# A minibinder on the helical face of a DUF1330 protein

The starting design is an 80-residue minibinder that lays its first helix, the following loop and part of its β-sheet against helices of a DUF1330 domain-containing protein from an unclassified Mesorhizobium.

Target: MYLVQILLPCSDNRGQPFAQEDFDRVKEELASRFEGVTAYLQAPADGLWKKGAESNADKIVIFEVMANEVDLSDWRGRRIALERWFRQEKVVIRYMPITLV

Starting binder: SLNLSDEEAIERAIDHLRNLSFQWKNIKVLKAKVIRKKKRIEVIIIAKEITGDEMKLKFVLEFSKKDGKFLKYKDIEELN

Co-folded model of the target and the binder:
Amino acid sequence: MYLVQILLPCSDNRGQPFAQEDFDRVKEELASRFEGVTAYLQAPADGLWKKGAESNADKIVIFEVMANEVDLSDWRGRRIALERWFRQEKVVIRYMPITLV
Amino acid sequence: SLNLSDEEAIERAIDHLRNLSFQWKNIKVLKAKVIRKKKRIEVIIIAKEITGDEMKLKFVLEFSKKDGKFLKYKDIEELN
């Protein structure tokens, strides 16, 4: 079994926040295909901001799904679709094996 | 073996795209073409996104001739 993480920015490249509806739609799409969908708001890992906190520009939303299998071709397609959707040059999708107790 | 017609292969490819992501749920298909190889069927789709900047995209989906199952996206690229 695998945990898949999708990292999306809270704001576009112009610093405009994405609408909550966008994140709600991502969650709905993932929930229609996977079990255990969770979304987290996360600040940058180093805890330091090189520029003042004027918005959520450096914050990310992490979506997690659990899947029995990882179809890399589908996930590559989903990554590119998300890059188009959120106007990003690069969206991070990563996965790791997990065991449920 | 399953002998998909060109129309059936195109329908499967569009359906796969529209079910993959909300971003592509309502894509406008401009052109579709089937290329048949020895063991695979390639479906080329030129389509326009209807949200955002309405970019034209080229998708190449591969299907197995044996059972008609989707194998992979061979290519996804932006067009001018």

All structures and effects described here come from computation, and none has been confirmed by experiment.

On the binder's helix, H16 hydrogen-bonds to target D74, the backbone of N19 bonds to target R33, and L20 rests on target D74, G77 and R78. The loop residues F22, Q23 and W24 together cover target R25, I80, A81, R84 and W85. From the sheet, E49, D53 and E78 form salt bridges with target R84, and M55 lies against it. Binder Y73 and I76 meet target S73 and I80, respectively. Each design is compared with its parent, the best design up to that point.

## The loop, the helix and the acids around target R84

Q23F is predicted to weaken binding greatly. The parent's glutamine fits against target A81, R84 and W85, whereas the phenylalanine variant cannot be placed on the target with confidence. A rigid ring may be too bulky for the space among these residues.

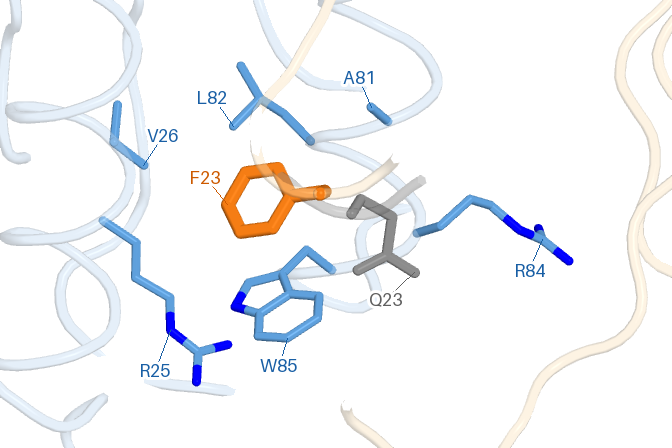
Q23F beside target R25, V26, A81, L82, R84 and W85, with the old side chain gray, the new one orange and the target's residues blue. Dashes in these pictures mark polar contacts in a single prediction; only those that persist from model to model count as bonds in the text.

Q23R/E49D/D53R also comes out far behind in the prediction and has no reliable bound model. It replaces the glutamine next to target R84, shortens one of that arginine's acidic partners and reverses the charge of another. Repulsion between arginines is plausible, but this design cannot apportion the loss among its mutations.

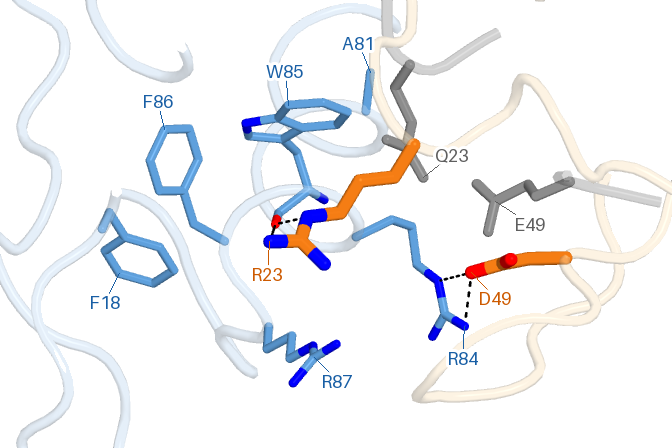
Q23R and E49D with target F18, A81, R84, W85, F86 and R87.

E49D alone is predicted to be strongly deleterious. Binder E49, on strand 2, both lies along target R84 and pairs with its charge, and with aspartate the docking becomes uncertain. Since the charge is preserved and only a methylene is removed, reach appears to be what matters.

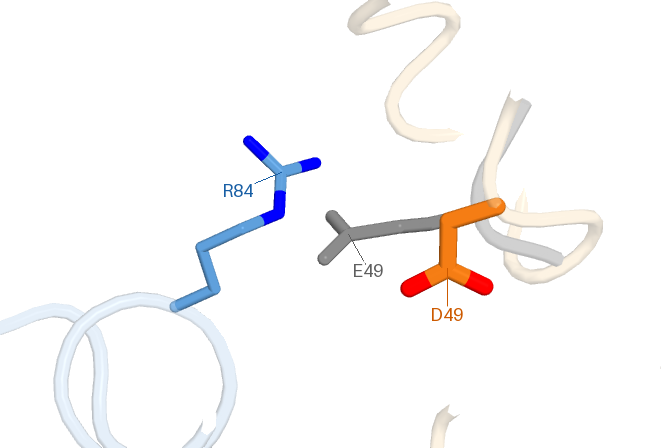
E49D and target R84.

L20D is predicted to bind far more weakly. Leucine covers target G77, where the lack of a side chain leaves the helix surface open, and touches target D74 and R78. No dependable arrangement emerges for the variant. Aspartate probably gives up nonpolar cover while bringing a negative charge close to target D74.

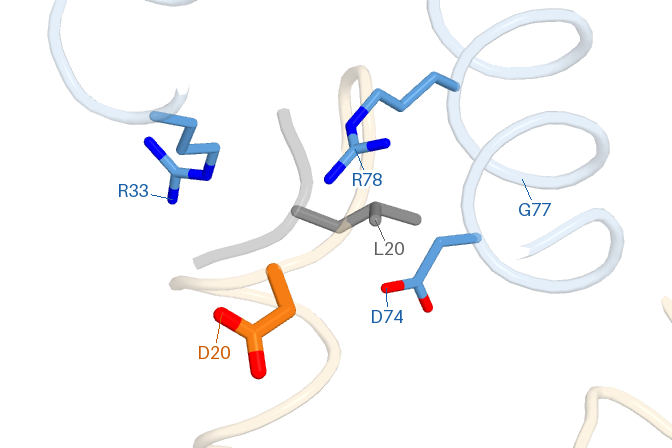
L20D overlaid on the parent's pose, with target R33, D74, G77 and R78.

D53Q comes out behind in the prediction. The salt bridge from strand 3 to target R84 gives way to a hydrogen bond with that residue's backbone. Binder L57 gains contact with target R84 and binder Y73 with target S73, but binder Q23 leaves target A81 and R84, and binder M55 also leaves the arginine. The cost may lie in this rearrangement as much as in the missing charge.

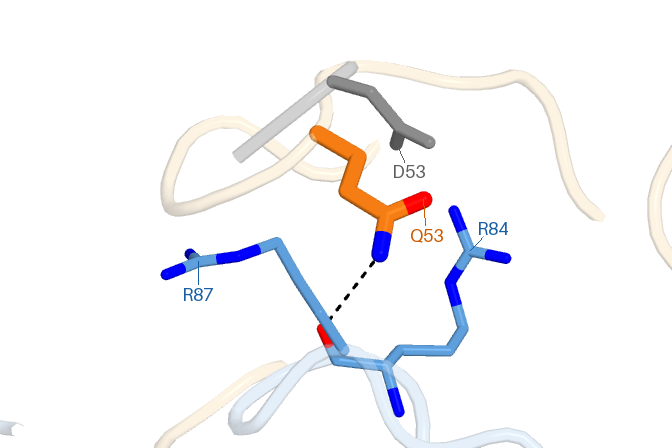
D53Q with target R84 and R87.

## The loop and strand 4

Q23M is predicted to weaken binding. Methionine touches the same target residues as glutamine: A81, R84 and W85. Binder F22 now reaches target V26 and binder L57 reaches target R84, while binder W24 loses target I80. A long nonpolar side chain brings no advantage here, perhaps because accommodating it shifts the neighboring tryptophan.

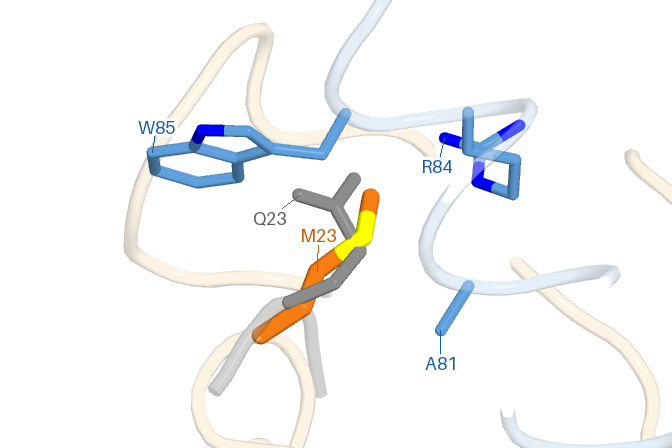
Q23M with target A81, R84 and W85.

For Y73I/I76V/E78D, the prediction is much weaker binding. In the parent these strand 4 positions supply, in order, a backbone hydrogen bond to target S73, nonpolar contact with target I80 and a salt bridge to target R84. The variant's placement is unresolved. Each replacement is smaller, so the strand may fall short of the target, though no single mutation can be blamed.

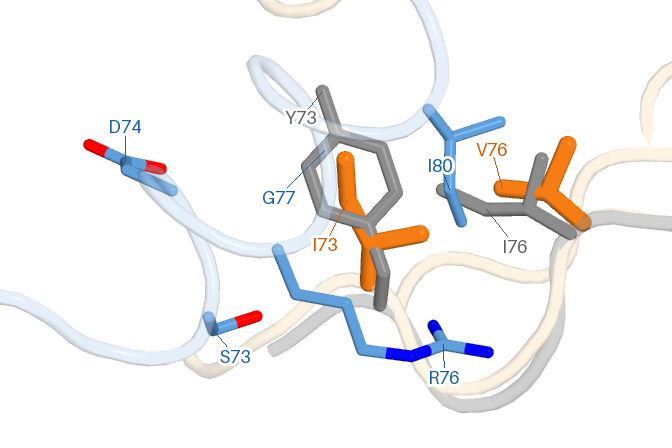
I76V and Y73I overlaid on the parent's pose, with target S73, D74, R76, G77 and I80.

F22E is predicted to be neutral and is not retained. Phenylalanine lies on target R25 and W85. Glutamate keeps the contact with W85, loses R25, and meets target E29 through both packing and a backbone hydrogen bond. That so different a side chain is tolerated suggests a partly exposed position, where new contacts can offset old ones.

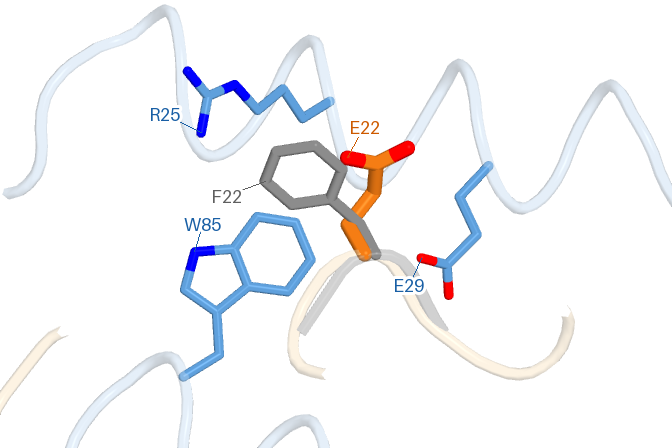
F22E with target R25, E29 and W85.

W24Y is predicted to be highly deleterious. The tryptophan spreads over target I80 and A81, and the tyrosine variant yields no trustworthy complex. Aromatic character alone seems insufficient: a single ring with a polar hydroxyl probably covers this nonpolar patch less well than the broad indole.

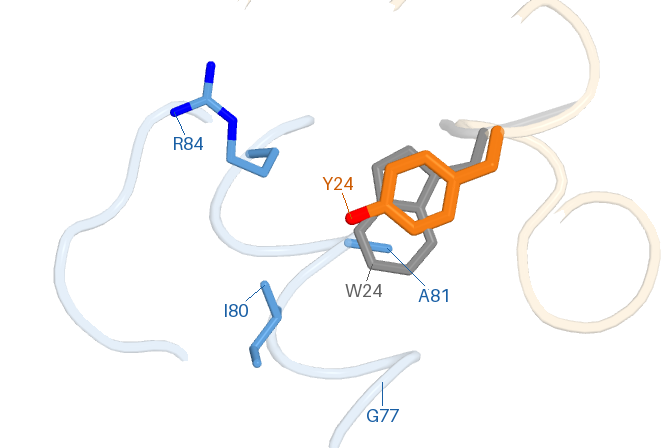
W24Y overlaid on the parent's pose, with target G77, I80, A81 and R84.

## Strand 3 and the margins of the interface

M55V is predicted to strengthen binding and becomes the new parent. Methionine lies against target R84, which valine only grazes, so added contact at this position does not explain the gain. Valine is β-branched and well suited to strands, and it may steady the sheet or leave the arginine more room.

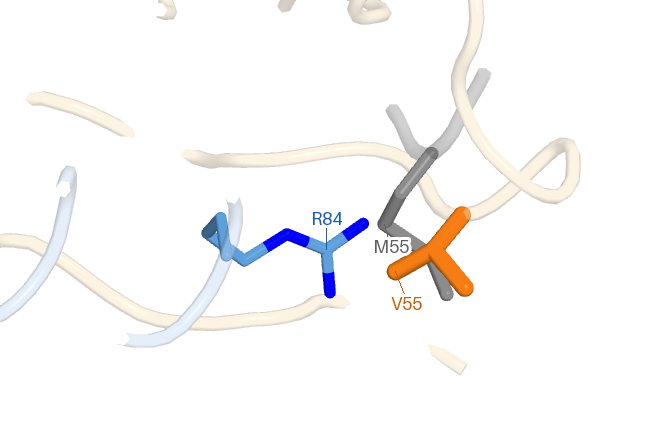
M55V and target R84.

L20R/F22I/K72R, made on the M55V parent, falls far behind in the prediction, leaving the binding mode undefined. In this parent, binder F22 contacts target R25, E29 and W85, with a backbone hydrogen bond to E29, while binder K72 only brushes target S73. Replacing L20 with a charged residue near target R33 and R78 is a plausible cause, in keeping with L20D, but the other mutations may contribute.

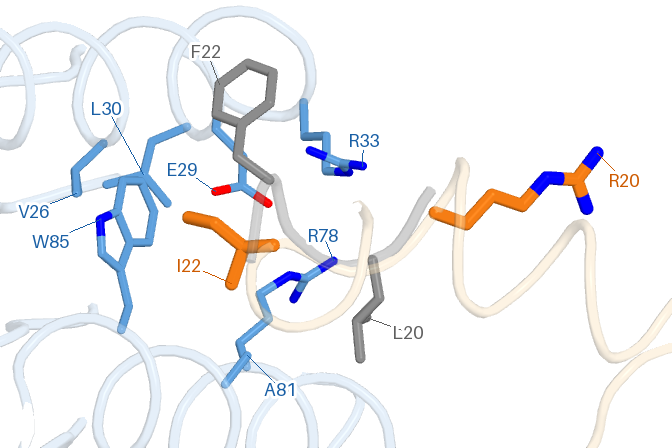
F22I and L20R overlaid on the parent's pose, with target V26, E29, L30, R33, R78, A81 and W85.

K38P leaves predicted binding essentially unchanged and is not carried forward. Neither lysine nor proline makes lasting contact with the target from this binder loop, which apparently accepts proline's restricted backbone without disturbing the interface.

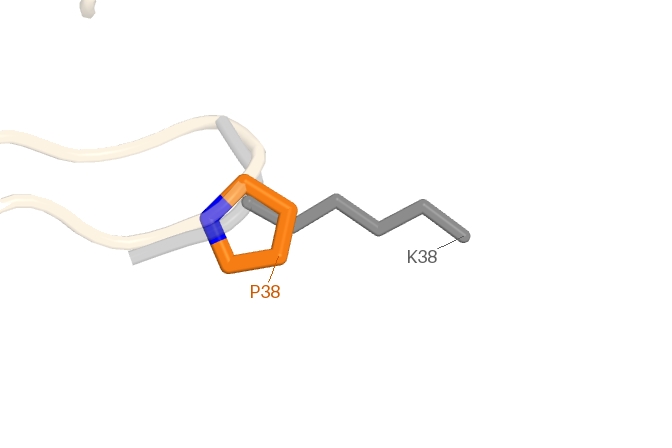
K38P, with no target residue near enough to be drawn.

F22L is predicted to weaken binding severely. The parent's ring lies among target R25, E29 and W85, but no convincing fit is found with leucine. The contacts do not explain why leucine fares badly when glutamate was tolerated, albeit in the earlier parent. Side-chain shape may count for more here than hydrophobicity.

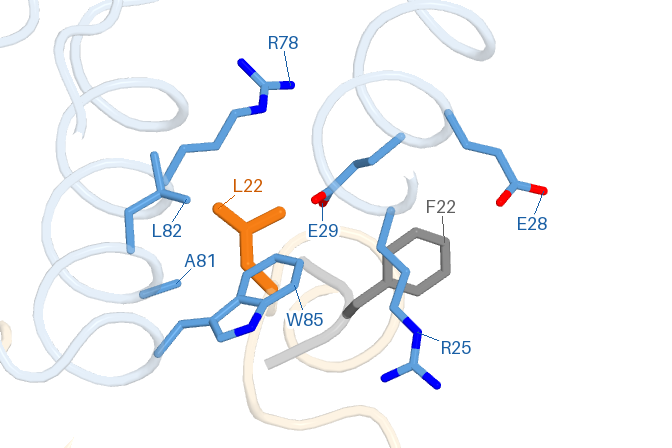
F22L overlaid on the parent's pose, with target R25, E28, E29, R78, A81, L82 and W85.

## The surroundings of target R84 and W85

I50V/F70K/E78N is predicted to be beneficial and becomes the parent, retaining M55V. Binder position 50 has no persistent target contact before or after, and position 70 loses its marginal contact with target S73 and D74. Binder N78 only skims target R84, where glutamate formed a salt bridge. The bridge from binder D53 also disappears, while binder V55 settles against the arginine. The contacts offer no clear reason for the gain, and no single mutation can be credited, but both bridges are evidently dispensable in this setting.

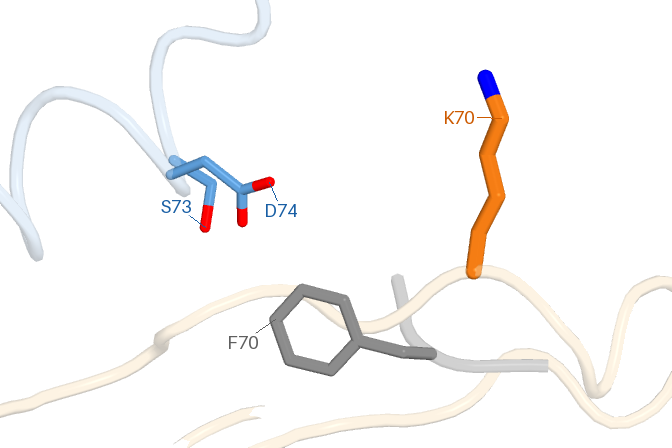
F70K with target S73 and D74.

E49D, repeated on this parent, is again predicted to bind far more weakly. Here the model shows what changes: aspartate has no stable target contact, forfeiting both the packing and the salt bridge with target R84. Binder L20 loses target R78, and binder Q23 loses target A81 and R84. New contacts do not compensate, although binder E54 bonds through its backbone to target R84, binder L57 touches target I80 and binder D75 pairs with target R76. The result supports the inference that position 49 needs glutamate's full length.

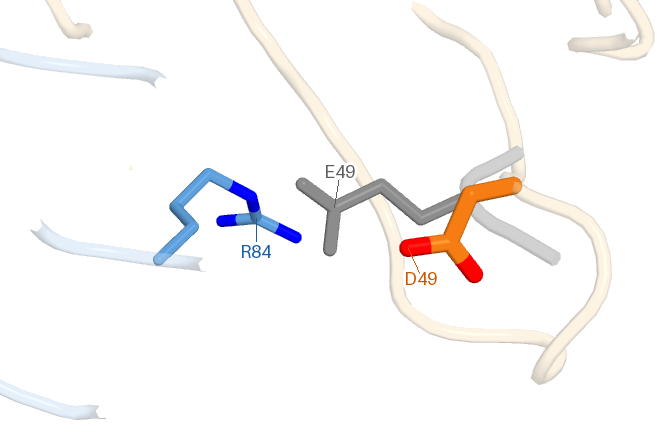
E49D in the later parent, with target R84.

Q23V comes out ahead in the prediction and is kept. Valine retains glutamine's contacts with target A81 and W85 but no longer reaches R84. Its neighbors engage more of the target, with binder F22 adding V26 and E29 and binder W24 adding G77. Given the losses with phenylalanine and methionine in the starting design, a compact side chain probably lets the whole loop sit closer.

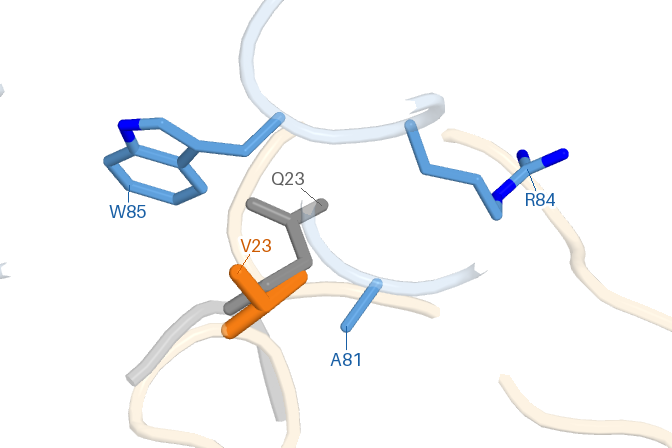
Q23V with target A81, R84 and W85.

## What the target asks of a binder

The best design carries Q23V/I50V/M55V/F70K/E78N. It has a confidently modelled interface and is predicted to bind much more tightly than the starting design.

Final binder: SLNLSDEEAIERAIDHLRNLSFVWKNIKVLKAKVIRKKKRIEVIIIAKEVTGDEVKLKFVLEFSKKDGKKLKYKDIENLN

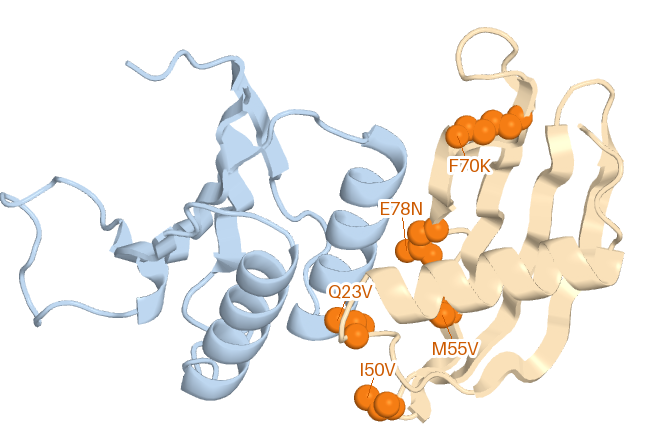
The final complex, with the target pale blue, the binder pale orange and the side chains that differ from the start as orange spheres.

The predictions favor close nonpolar cover of target G77, I80, A81 and W85. This comes from leucine at binder position 20, a compact valine at 23 and the broad ring of tryptophan at 24. Phenylalanine at 22 extends the surface to target R25, V26 and E29, although glutamate is tolerated there in the starting design.

At target R84, the predictions favor a well-placed glutamate at binder position 49, with valine at 55. The salt bridges from binder positions 53 and 78 are absent from the final model, so placement seems to matter more than the number of acids. Around this core, the final model has polar links from binder H16, N19, E54, Y73 and D75 to target D74, R33, R84, S73 and R76, respectively, none of them tested by a single mutation.

The changes to avoid, by these predictions, are a shorter acid at binder position 49, aspartate at 20, leucine at 22, long or bulky side chains at 23 and a smaller ring at 24. Even conservative replacements such as E49D and W24Y carry large predicted costs, so this surface appears to select for reach and shape as well as chemical class.